Designing a minibinder against a four helix bundle protein from Luteitalea

The surface covered by the binder is mostly helical, with a few adjoining loop residues, and mixes nonpolar, polar and charged side chains. It belongs to the target, a four helix bundle protein from Luteitalea, shown here as what may be a single domain.

Target: MRREIHERAFRLALRVARLRHDPSYVRMVREVVLRQMIRAATSIGANLEEATAAQSRADFASKVAIATKEAREMQYWLRLGREAGLLRDEEWSKLGPEAKEVAQVVSAIARSASRPSVAKLS

Starting binder, 69 residues: MSSREEAFEELRRELRSLIKRLKEARAEGNTEKTKDVSLEILTTMLEYERAHGLDMDKIIDLFFELAKS

All structures and outcomes here come from computation, not from laboratory measurement. Each step makes one substitution in the template, meaning the best design so far.

1. Problem: The starting binder has no reliable placement on the target, so Glu49, in its second helix, has no known partners. Would ordering E49G be expected to give a better binder? Solution: No, a worse one is predicted. The placement stays uncertain. Glycine removes the side chain and tends to loosen helices, which may contribute.

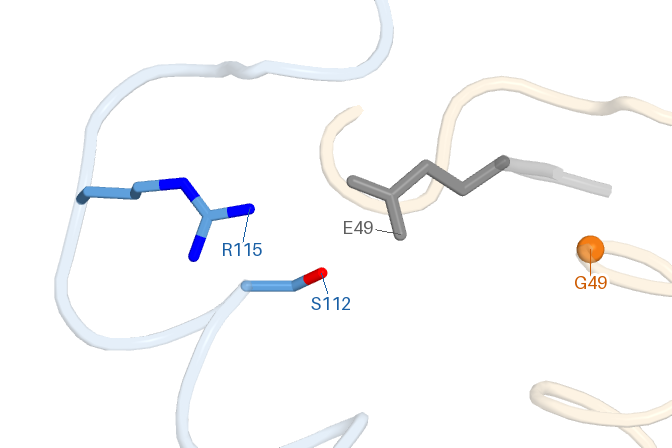
E49G beside target Ser112 and Arg115, with the old side chain in gray, the new one in orange and target residues in blue. These views use one predicted model apiece and draw its polar contacts as dashes; only those that persist from model to model count as bonds in the text.

2. Problem: E49I gives the same binder position a branched, nonpolar side chain. Does it strengthen predicted binding? Solution: No, modelled binding gets weaker. Isoleucine offers surface for burial, but no dependable arrangement emerges to show it a partner.

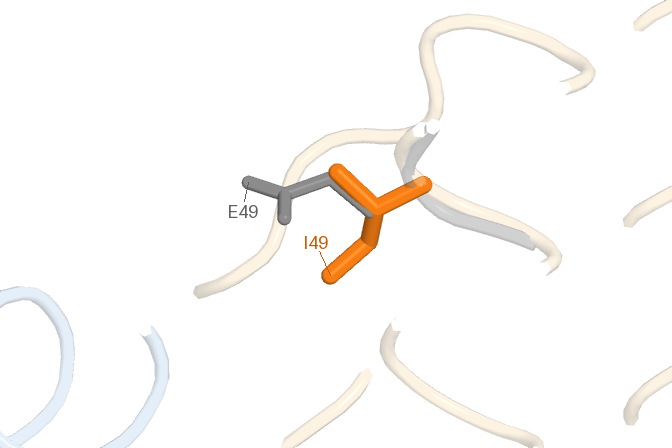
E49I, with the old binder laid onto the new pose and no target residue near enough to draw.

3. Problem: Binder Ser38, also in the second helix, has no established contacts. How would you characterise the impact of S38A on the bound state? Solution: It is predicted to be destabilised, and the docking remains unsettled. Alanine suits helices but cannot hydrogen bond through its side chain, so the lost hydroxyl may matter.

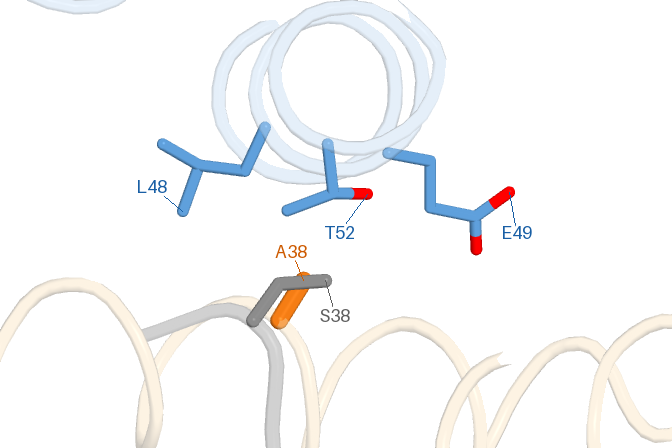
S38A with target Leu48, Glu49 and Thr52.

4. Problem: E49R reverses the charge of binder Glu49, whose partners are unknown. Which is predicted to bind more tightly, the variant or the template? Solution: The template. The variant has no trustworthy pose, so any repulsion involving the arginine is conjecture.

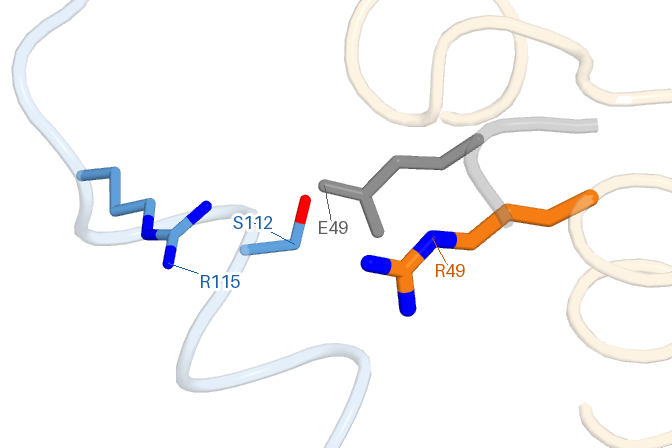
E49R with target Ser112 and Arg115.

5. Problem: E49L trades that same glutamate for leucine, which is nonpolar and favors helices. Should we expect a better binder? Solution: No, the prediction is worse, with the placement still unresolved. Helix preference alone seems insufficient here.

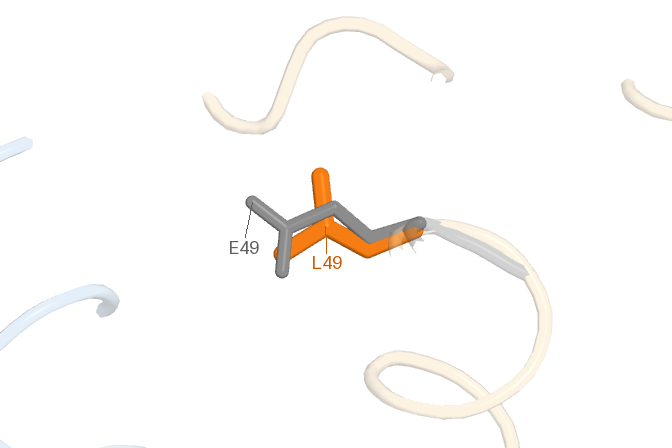
E49L, with the old binder superposed on the new pose and no target residue in drawing range.

6. Problem: E49T puts a short, hydroxyl-bearing side chain at binder position 49. Does computed binding strengthen? Solution: No, it is predicted to weaken, and no contacts can be assigned. Keeping some polarity apparently does not make up for losing glutamate.

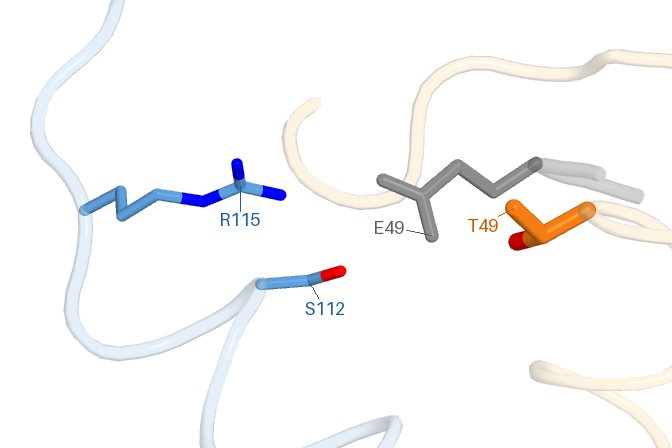
E49T with target Ser112 and Arg115.

7. Problem: E49H replaces the binder's glutamate with a polar ring. What happens to the modelled bound state? Solution: It is destabilised. Histidine can donate or accept hydrogen bonds, but the pose is too uncertain to explain the result.

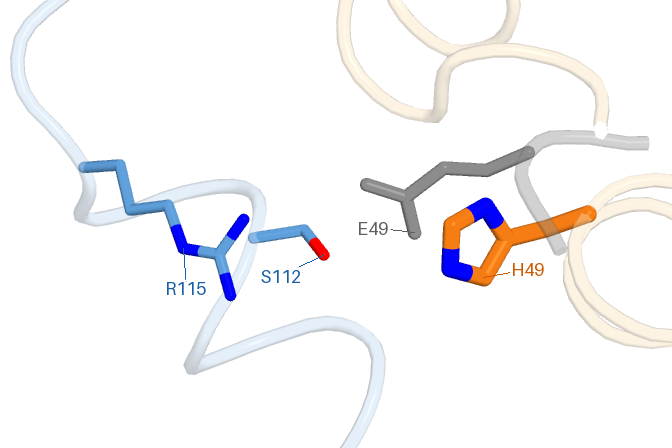
E49H with target Ser112 and Arg115.

8. Problem: Arg26, in the binder's first helix, has no reliable contacts. Compare R26Y with the template: which should bind more tightly? Solution: The template, by prediction. Exchanging a flexible, positive side chain for an aromatic one leaves the docking in doubt and the cause unknown.

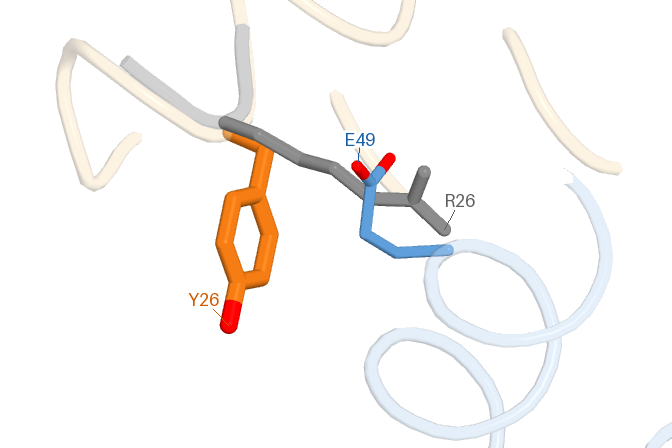
R26Y with target Glu49, the old binder being laid onto the new pose.

9. Problem: E49Q keeps the shape of binder Glu49, still without known partners, and removes its charge. Would it be worth ordering as a better binder? Solution: No, it is predicted to be worse, again without a settled pose. Every replacement tried here removes the negative charge, which suggests that the charge is useful.

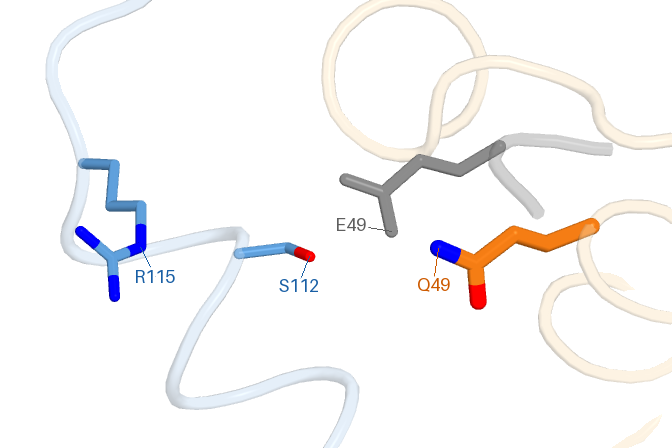
E49Q with target Ser112 and Arg115.

10. Problem: Met56, in the binder's third helix, has no assignable contacts. Does M56I strengthen predicted binding? Solution: No, modelled binding gets weaker and the placement stays unclear. Isoleucine is also nonpolar, but shorter and stiffer, so reach or flexibility may count.

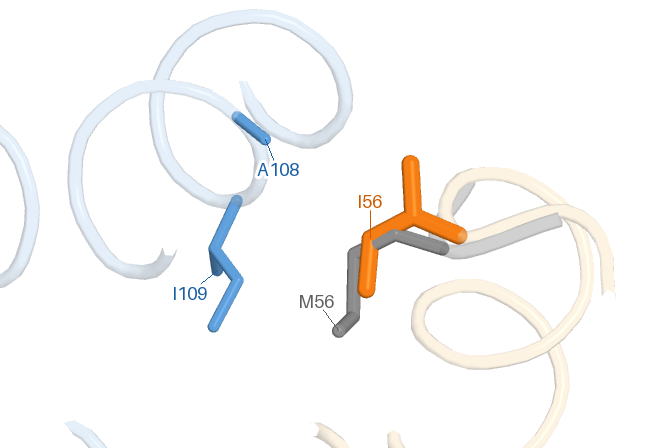
M56I with target Ala108 and Ile109, the old binder being superposed on the new pose.

11. Problem: Leu42, in the binder's second helix, likewise has no dependable partners. How does L42M affect the bound state? Solution: It is predicted to be greatly stabilised. The binder now takes a well-defined position, with Met42 nestled against target Leu48, Phe60 and Ile109. An unbranched, flexible side chain probably fits among these nonpolar residues better than forked leucine does. L42M enters the template.

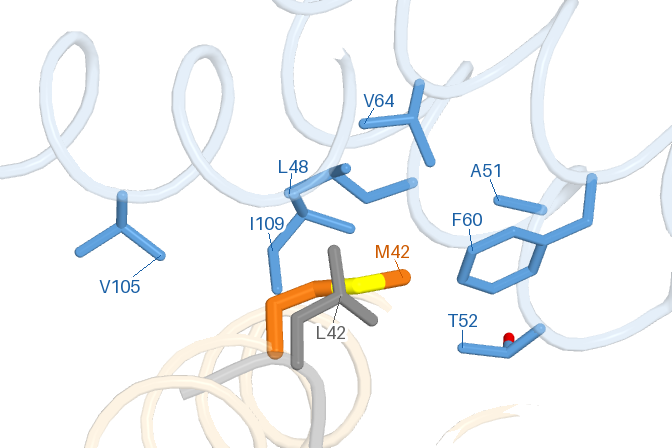
L42M with target residues including Leu48, Phe60, Val64 and Ile109.

12. Problem: In this template, binder Glu49 only grazes target Ser112. With E49Q made in this setting, which is expected to bind more tightly, variant or template? Solution: The template. Gln49 grazes Ser112 too, so contacts do not explain the difference. The negative charge might act at a distance, perhaps toward the target's arginines, or support the binder's own fold.

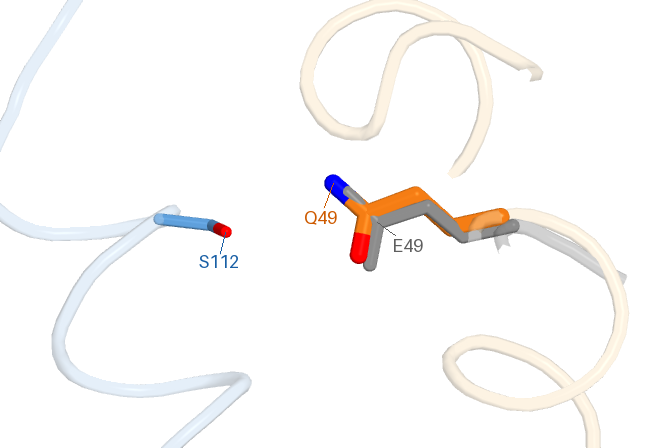
E49Q with target Ser112.

13. Problem: Lys35, in the binder's second helix, rests against target Gly45. Would ordering K35Q be expected to give a better binder? Solution: Yes, a better one is predicted. Gln35 keeps the Gly45 contact, and also lies against the target's Glu49 and hydrogen bonds to it. Lysine might seem the natural partner for glutamate, but the shorter amide is evidently better placed in the model. K35Q joins L42M in the template.

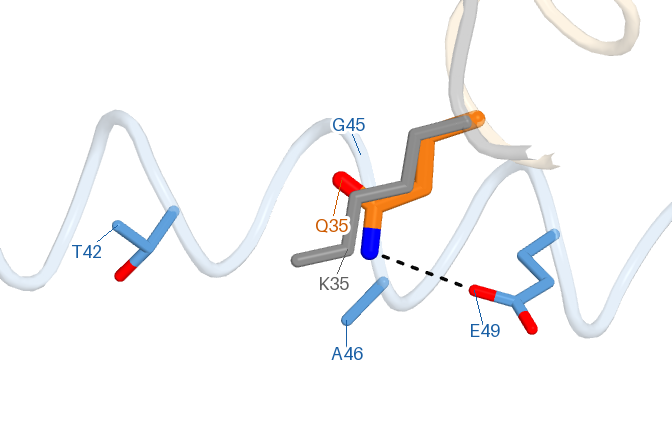
K35Q with target Thr42, Gly45, Ala46 and Glu49.

14. Problem: Binder Met42 now sits against target Leu48, Phe60, Val64 and Ile109. Does M42F strengthen predicted binding? Solution: No, modelled binding gets much weaker. Phe42 retains those partners and adds target Thr52, but binder Ser38 loses its packing with Thr52, and binder Leu39 loses target Leu48. The rigid ring probably props the helix away from the surface, costing its neighbors their fit. Met42 stays.

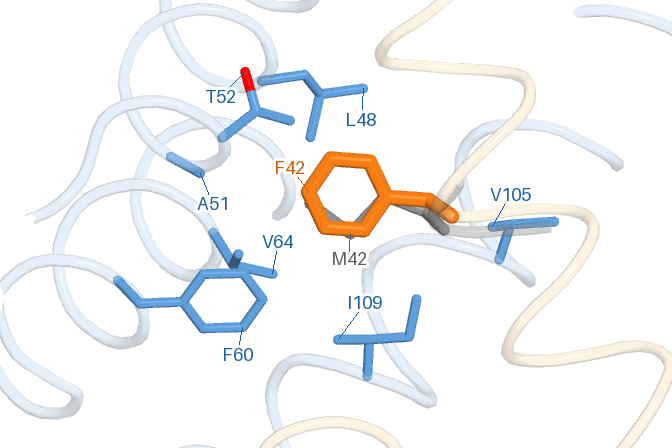
M42F with target residues including Leu48, Thr52, Phe60, Val64 and Ile109.

15. Problem: Thr34, in the binder's second helix, leans on the target's Glu49. What is the impact of T34V on the bound state? Solution: It is predicted to be essentially unaltered. Valine has a similar shape and makes the same contact, suggesting that the hydroxyl contributes little. The template keeps Thr34.

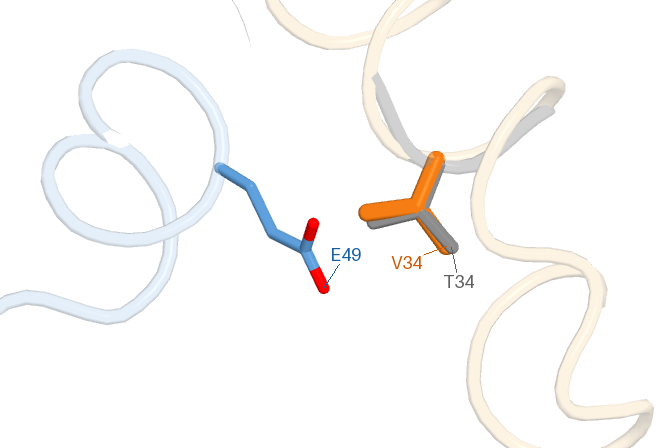
T34V with target Glu49.

16. Problem: Leu46, in the binder's second helix, lies against target Val105 and Ala108. Compare L46F with the template: which is predicted to bind more tightly? Solution: The L46F variant. Phe46 has the same partners, while binder Phe63 gains contact with target Phe60. The broader ring may cover these small nonpolar residues more fully and subtly reseat the binder. L46F is carried forward.

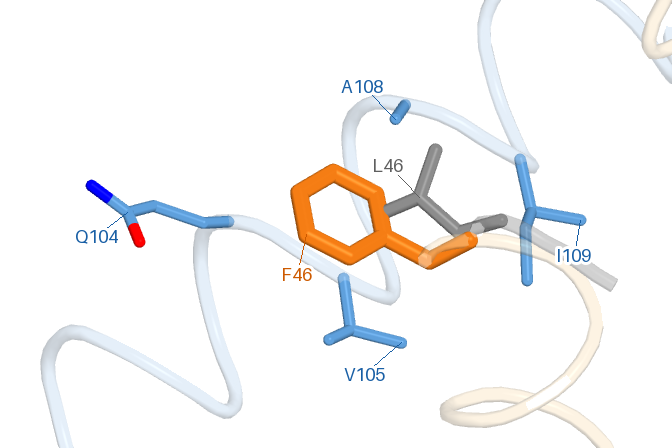
L46F with target Gln104, Val105, Ala108 and Ile109.

The best design overall is K35Q+L42M+L46F, predicted to bind far better than the start and modelled with a confident interface.

Final binder: MSSREEAFEELRRELRSLIKRLKEARAEGNTEKTQDVSLEIMTTMFEYERAHGLDMDKIIDLFFELAKS

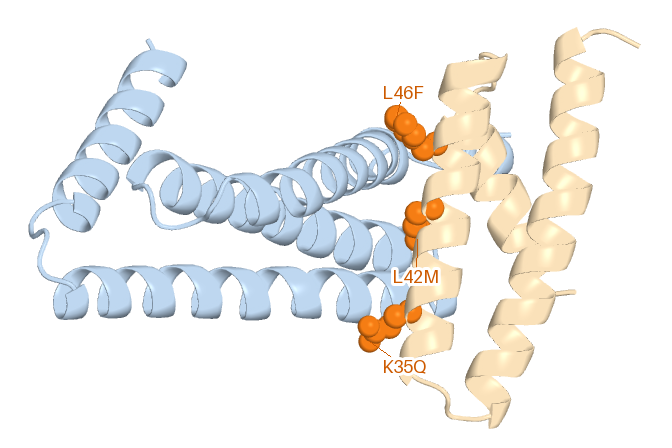
The whole final complex, with the target in pale blue, the binder in pale orange and the substituted side chains as orange spheres.

For this target, the predictions favor a closely fitted nonpolar center. Binder position 42 prefers flexible methionine against target Leu48, Phe60 and Ile109, while position 46 benefits from an aromatic ring over Val105 and Ala108. Binder Leu39, Met56, Ile60, Phe63 and Phe64 extend the packing, although only Met56 among them is varied.

Around that center, the models favor well-placed polar groups: binder Gln35 hydrogen bonds to target Glu49, and binder Ser38 to target Thr52. Binder Asp57 and Asp61 form salt bridges with target Arg57, and Asp57 also with Arg115, though neither aspartate is tested. Position 34 accepts threonine or valine.

The predictions argue against leucine and especially phenylalanine at binder position 42, and against replacing the binder's Glu49 despite its marginal contact. S38A, R26Y and M56I are also disfavored, but those comparisons involve uncertain poses and deserve less weight.